Researcher: This site on ThiS, a thiamine biosynthesis protein from Desulfovibrio, mixes greasy side chains with charged ones and exposed backbone. A binder has to cover the first without stranding the polar groups away from water. We start from a 93-residue minibinder.

The target is: MSEQTYEPAPYGVTVTLEPANETRVMQVKNVQQMLSQLQIRPTTVLVIRDGGLLTPDLKLQHGDKVTVRTVVSSG

The starting design is: SEKAYEKKVERFAKLLDKSAKKLKKKYGEKDPKAKIVITKYESFYINYLNAKKLGIPFSRESLRSQAKSVLKLMKNYGVEDKELLSIIKEILQ

Predicted starting complex, target first:
């Protein structure tokens, strides 16, 4: 353990995928770019931050924590 | 009120879907810029339907961000849609 240097969180957006429950940090500027890098069609998921749905054009900031939840047809 | 907000989101989503249909008729599906705009409008409408089904509200920040983006696209393409402009102004006021 080194107390002389801090290890900041990686720059980027913390993205949790559901139902997979996989979390990764991504270097993305908005929701659309995030989904494009994940190769996810926007209509197949809901992107949620703080209990509210985000739209693809919304800018994301360093430190944001978002959930990408797959939408199943049976509801 | 929360019901008033939900009606505003609903109207915006439906008007985007209507505008997408108009753009498809005018430009077809081969124009790359028109395709990007059409896809964005349709994606919002589908996300609205999915969010409504699951009871997840759009964040107010997201609605405003989307409205600003649509307004910019309307100006860039010279799109004339009084109903869409009206709801955008209401969202951004």
């Amino acid at each position: 353990m080194s107390e002389q240097t801090y290890e900041p969180a990686p720059y980027g957006v913390t993205v949790t995928l559901e139902p997979a429950n996989e979390t990764r940090v991504m270097q993305v500027k908005n929701v659309q770019q995030m989904l494009s890098q994940l190769q996810i069609r926007p209509t197949t998921v809901l992107v949620i931050r703080d209990g509210g749905l985000l739209t693809p054009d919304l800018k994301l900031q360093h430190g944001d924590k978002v959930t990408v939840r797959t939408v199943v047809s049976s509801g | 009120s929360e019901k008033a907000y939900e009606k505003k989101v609903e109207r915006f989503a439906k008007l985007l879907d209507k505008s997408a249909k108009k753009l498809k008729k005018k430009y077809g599906e081969k124009d790359p810029k028109a395709k990007i705009v059409i896809t964005k409008y349709e994606s919002f409408y589908i996300n609205y339907l999915n969010a409504k089904k699951l009871g997840i509200p759009f964040s107010r920040e997201s609605l405003r961000s989307q409205a600003k983006s649509v307004l910019k696209l309307m100006k860039n393409y010279g799109v004339e849609d009084k109903e869409l402009l009206s709801i955008i102004k209401e969202i951004l006021q």

Modeller: Every structure and outcome here is computed, so better and poorer refer to predictions, not measured affinities. Each trial is compared with the working design, the best one so far.

Researcher: The first edit is K40G. The binder's Lys40, in helix 2, forms a salt bridge with the target's Asp57. What happens?

Modeller: The variant is a poorer predicted binder, and it cannot be placed reliably on the target. Glycine removes the charge but also tends to loosen a helix, so the salt bridge need not be the explanation.

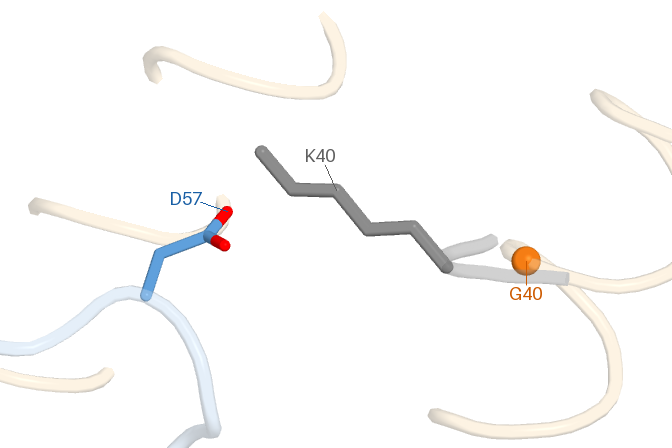
K40G beside the target's Asp57, with the old side chain in gray, the new residue in orange and target residues in blue. Only one of the repeated predictions is pictured each time, with dashes for its possible hydrogen bonds; some don't hold up in repeat predictions, and the text doesn't count them.

Researcher: What about S69G? The binder's Ser69, in helix 3, rests against that same aspartate and hydrogen bonds to it.

Modeller: Predicted binding is about the same, so we keep serine. Gly69 has no lasting contact with the target, which suggests that this hydrogen bond adds little.

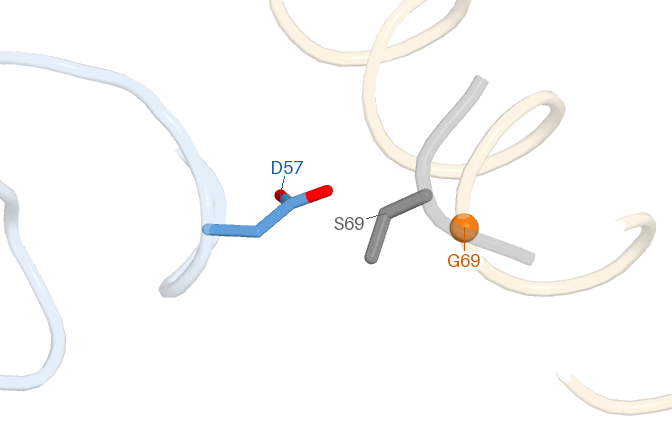
S69G, shown with the target's Asp57.

Researcher: In helix 3, the binder's Ser62 lies against the target's Leu54 and Thr55 and hydrogen bonds to the backbone of Leu53 and Thr55. How does S62E fare?

Modeller: It gives a poorer predicted binder, with no dependable bound arrangement. Serine fits close to the target's backbone, where a longer, charged side chain probably lacks both room and water.

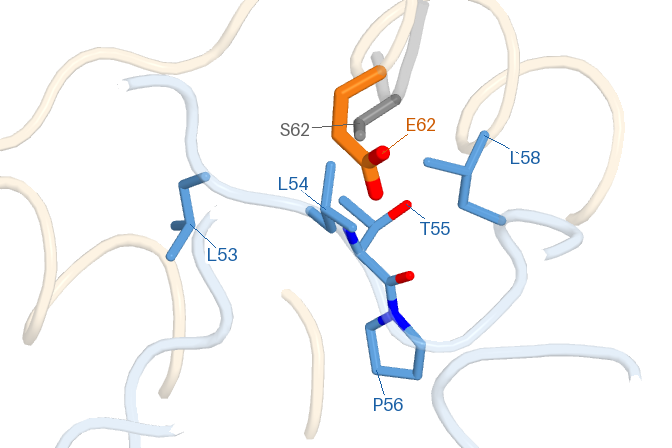
S62E laid onto the earlier design's pose, with the target's Leu53, Leu54, Thr55, Pro56 and Leu58.

Researcher: Take L54Q. The binder's own Leu54, in helix 2, only grazes the target's Leu46.

Modeller: This is a far better predicted binder, and it becomes the working design. Gln54 settles against Leu46 and hydrogen bonds to the target's Arg69, while the binder's Ala51 gains contact with the target's Leu53. Glutamine seems to suit this mixed patch, offering methylenes to the leucine and an amide to the arginine.

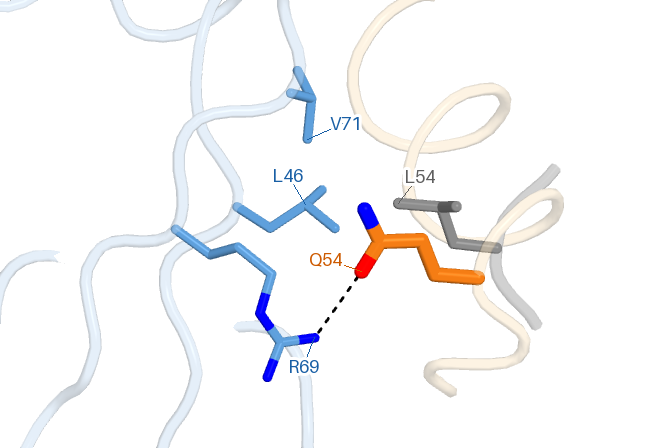
L54Q, with the target's Leu46, Arg69 and Val71.

Researcher: And S69T, where the binder's serine hydrogen bonds to the target's Asp57?

Modeller: The prediction is essentially unchanged, and serine stays. Thr69 makes the same hydrogen bond, and its extra methyl group apparently brings nothing useful.

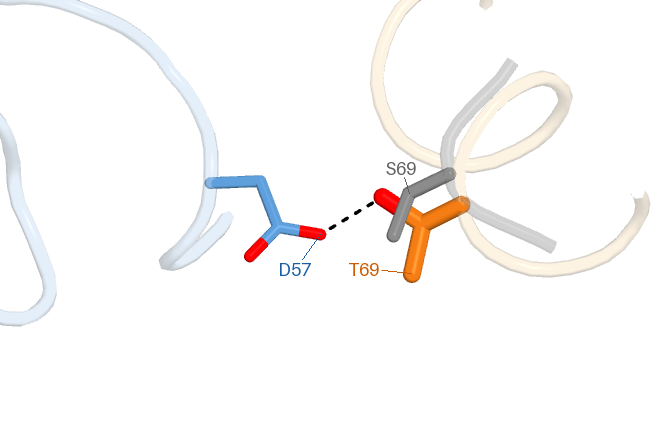
S69T, shown with the target's Asp57.

Researcher: The binder's Phe58, in the loop between helices 2 and 3, leans on the target's Leu53 and Thr55. What does F58W do?

Modeller: It makes a poorer predicted binder. Trp58 touches the same residues, and the binder's Ile56 gains the target's Gly52. However, the binder's Phe44 loses the target's Thr55, and Ser62 no longer lies against the target's Leu54. The larger ring may push its neighbours out of place.

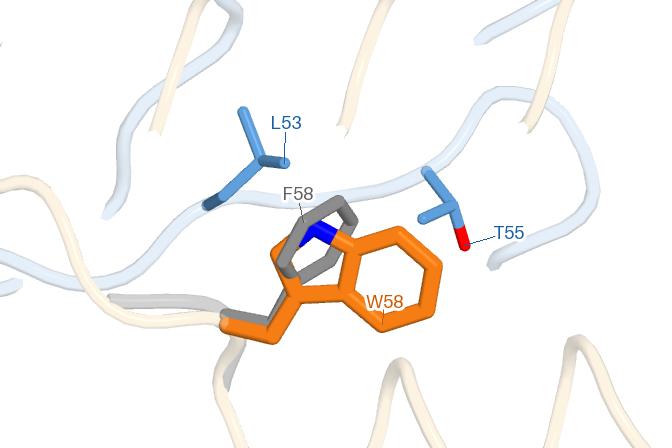
F58W, with the target's Leu53 and Thr55.

Researcher: Consider S62N. The binder's serine hydrogen bonds to the target's backbone at Leu53 and Thr55, and sits against Leu54 and Thr55.

Modeller: The result is a far poorer predicted binder. Asn62 still hydrogen bonds to Thr55 and the Leu53 backbone, but it now leans on the target's Leu58, which the binder's Glu61 loses. New contacts from the binder's Gln66 to Thr55 and Ile56 to Gly52 do not compensate. As with glutamate, the likely trouble is size.

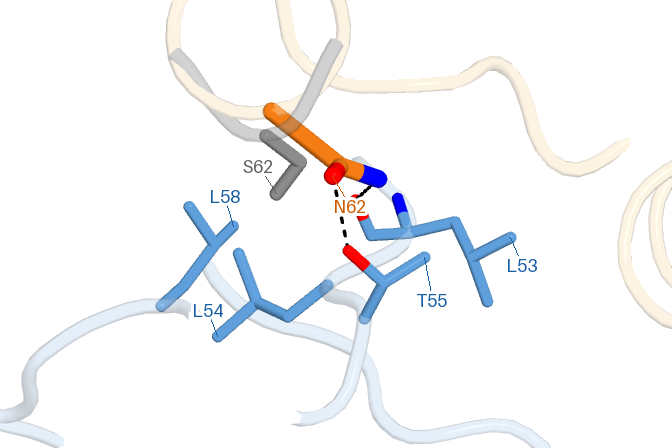
S62N, with the target's Leu53, Leu54, Thr55 and Leu58.

Researcher: In the binder's loop, Ile56 nestles against the target's Ile48 and Leu53. How about I56F?

Modeller: That variant is also a far poorer predicted binder, and its placement on the target is uncertain. Both side chains are hydrophobic, so shape is the likelier issue: a rigid ring may not fit where branched isoleucine does.

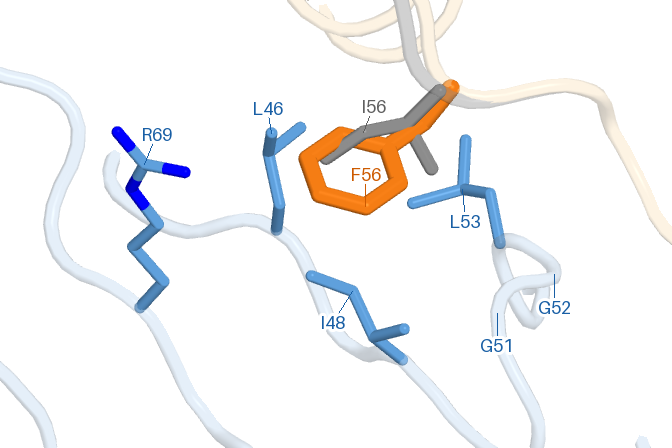
I56F, with the target's Leu46, Ile48, Gly51, Gly52, Leu53 and Arg69.

Researcher: F58Y adds a hydroxyl to the binder's ring that touches the target's Leu53 and Thr55. Does it matter?

Modeller: Predicted binding stays about level, and phenylalanine remains. Tyr58 keeps those contacts, and the binder's Ile56 picks up the target's Gly52. A ring of much the same width is apparently tolerated, with no benefit from the hydroxyl.

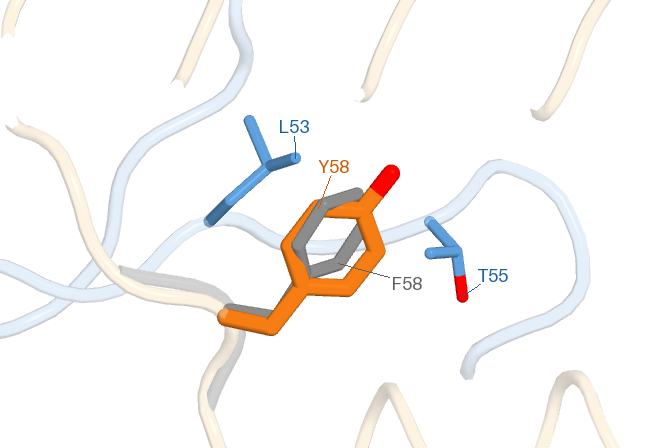
F58Y, with the target's Leu53 and Thr55.

Researcher: What of Q54I? The binder's Gln54 lies on the target's Leu46 and hydrogen bonds to Arg69.

Modeller: Isoleucine yields a far poorer predicted binder. It only brushes those residues, and the binder's Ala51 loses the target's Leu53. Leucine and isoleucine both lack a polar tip and both trail glutamine, which suggests that this spot rewards reach and hydrogen bonding over hydrophobicity.

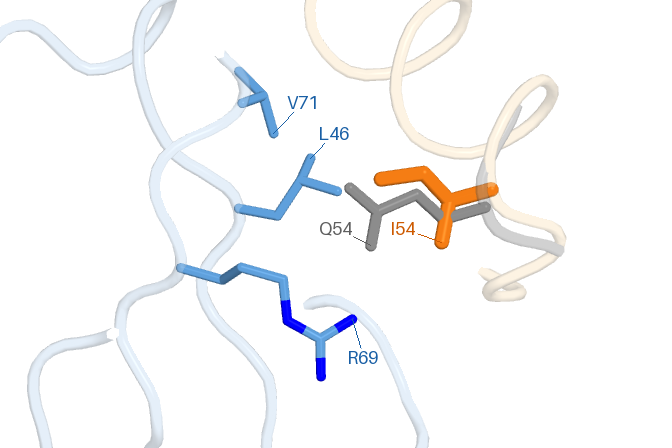
Q54I, with the target's Leu46, Arg69 and Val71.

Researcher: F58E replaces the binder's ring beside the target's Leu53 and Thr55 with an acid. How does that compare?

Modeller: It is a poorer predicted binder. Glu58 hardly reaches either residue, and the binder's Phe44 loses Thr55, although Ile56 gains the target's Gly52. A charge is probably unwelcome in these largely nonpolar surroundings.

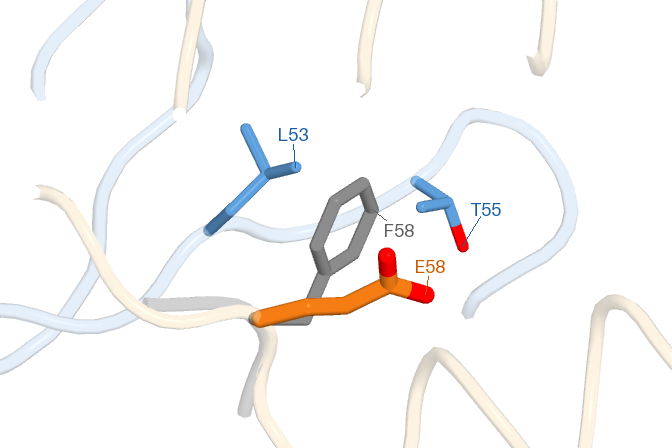
F58E, with the target's Leu53 and Thr55.

Researcher: The binder's loop residue Ser59 touches the target's Gly52, and its backbone hydrogen bonds to that of Leu53. What follows from S59D?

Modeller: We get a better predicted binder, which becomes the working design. Asp59 keeps those contacts, adds a salt bridge with the target's Arg49 and touches the target's Leu54. The binder's Ile56 gains Gly52, while Ser62 gives up its hydrogen bond to the Leu53 backbone. Pairing a short acid with the arginine is the likely benefit.

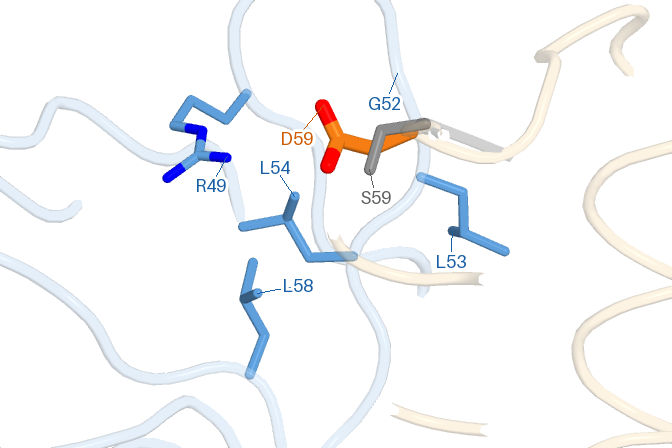
S59D, with the target's Arg49, Gly52, Leu53, Leu54 and Leu58.

Researcher: Now A51W, in helix 2. The binder's Ala51 sits against the target's Leu53.

Modeller: A far poorer predicted binder results, with no trustworthy position on the target. Where a methyl group already reaches the leucine, there is probably no space for an indole.

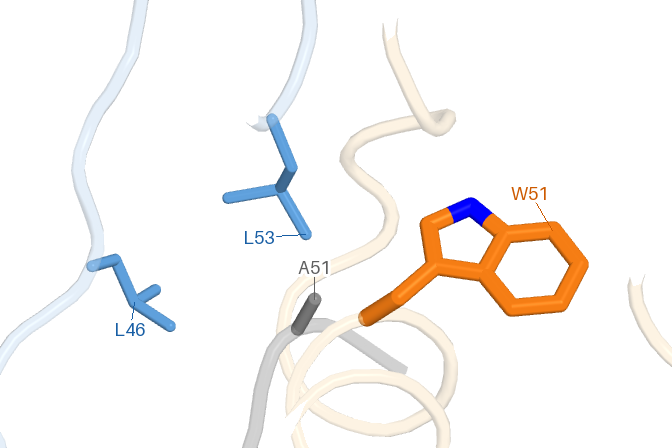
A51W, with the target's Leu46 and Leu53.

Researcher: The binder's Pro57, in the loop, makes a backbone hydrogen bond with the target's Leu53. What is the effect of P57K?

Modeller: The lysine variant is a poorer predicted binder. The backbone bond survives, but the binder's Ile56 slips off the target's Gly52. Proline may help by holding the loop in a shape that matches the target.

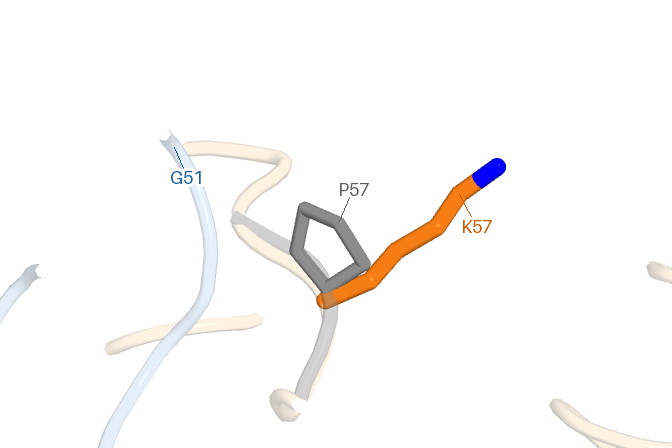
P57K, shown with the target's Gly51.

Researcher: And I46D? In helix 2, the binder's Ile46 rests on the target's Thr43.

Modeller: That too makes a poorer predicted binder. Asp46 keeps no consistent contact with the target. Aspartate offers little nonpolar surface to the threonine and is less suited to a helix, and either could contribute.

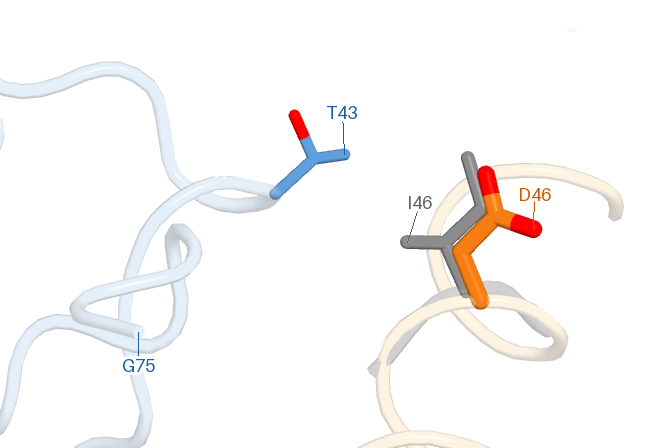
I46D, with the target's Thr43 and Gly75.

Researcher: The binder's Asn50, also in helix 2, hydrogen bonds to the backbone of the target's Thr43 and touches Val71. How does N50D do?

Modeller: It is a comparable predicted binder, so asparagine stays. Asp50 drops the hydrogen bond but touches both Val71 and the target's Leu46. Either that bond is worth little or the new contact offsets it.

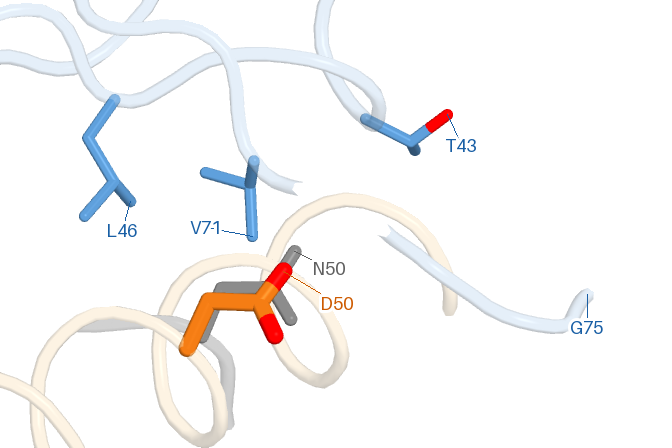
N50D, with the target's Thr43, Leu46, Val71 and Gly75.

Researcher: What about Y77F? The binder's Tyr77, in helix 3, has no regular contact with the target.

Modeller: The prediction hardly moves, and we keep tyrosine. Phe77 also stays clear of the target, so the hydroxyl seems irrelevant to this interface.

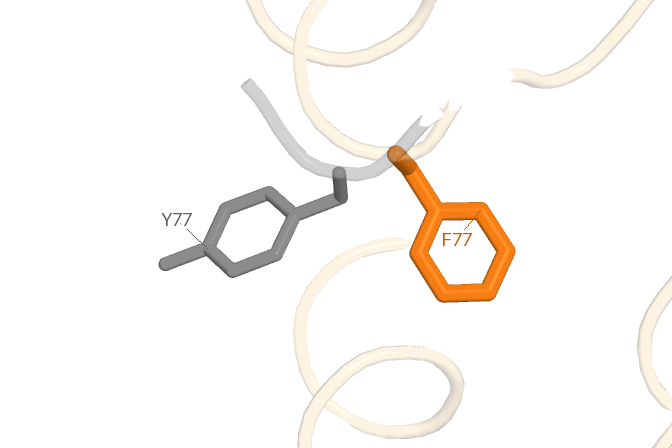
Y77F, with no target residue near enough to be drawn.

Researcher: F58V puts a small branched side chain in place of the binder's ring on the target's Leu53 and Thr55. What comes of it?

Modeller: The valine variant is a better predicted binder and becomes the working design. Yet Val58 only skims Leu53, the binder's Glu61 loses the target's Leu58, and Gln66 loses Thr55. The contacts do not explain the gain. A compact, uncharged residue may let the loop settle, which would fit the setbacks with tryptophan and glutamate, though the other substitutions here were made without Asp59.

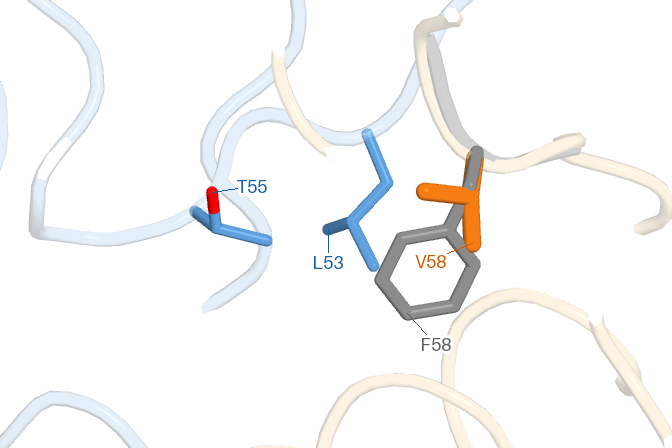
F58V, with the target's Leu53 and Thr55.

Researcher: Take K40I, at the binder's lysine that pairs with the target's Asp57.

Modeller: It is about as good a predicted binder, and lysine stays. Ile40 makes no persistent target contact, but the binder's Ser65 now hydrogen bonds to Asp57 and Glu61 regains the target's Leu58. The salt bridge therefore looks replaceable in this design. Glycine's earlier setback may have come from a loosened helix, although the surrounding design differed.

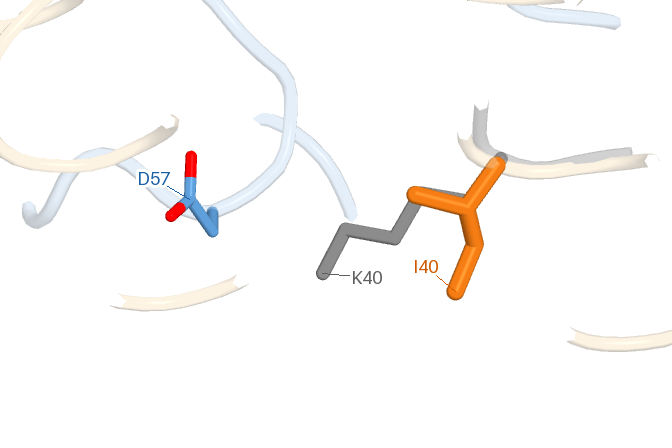
K40I, shown with the target's Asp57.

Researcher: Which design is best overall?

Modeller: The one carrying L54Q, S59D and F58V. It is a far better predicted binder than the starting design, and its interface is modelled with confidence.

Its sequence is: SEKAYEKKVERFAKLLDKSAKKLKKKYGEKDPKAKIVITKYESFYINYLNAKKQGIPVDRESLRSQAKSVLKLMKNYGVEDKELLSIIKEILQ

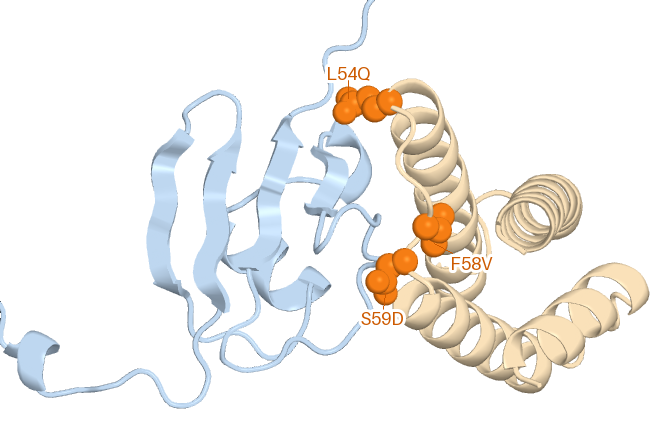
The whole final complex, with the target in pale blue, the binder in pale orange and the side chains that differ from the start as orange spheres.

Researcher: So what does this target want from a binder?

Modeller: The predictions favor a close fit along the target's stretch from Gly52 to Thr55, with polar partners for the nearby arginines. The binder's Pro57 and Asp59 pair their backbones with the target's Leu53. Around them, the predictions favor a small alanine at binder position 51, a branched isoleucine at 56, a compact nonpolar residue at 58 and serine at 62. The binder's Gln54 supplies an amide for the target's Arg69 while lying on Leu46, and Asp59 joins Glu61 in pairing with the target's Arg49. Further out, a hydrophobic side chain at binder position 46 suits the target's Thr43.

The predictions disfavor added bulk at binder positions 51, 56, 58 and 62, acids at 46, 58 and 62, and leucine or isoleucine at 54. They also favor keeping proline at 57 and avoiding glycine at 40. There is more freedom at 50, 69 and 77, and the individual polar contacts with the target's Asp57 appear to matter less than the fit around Leu53.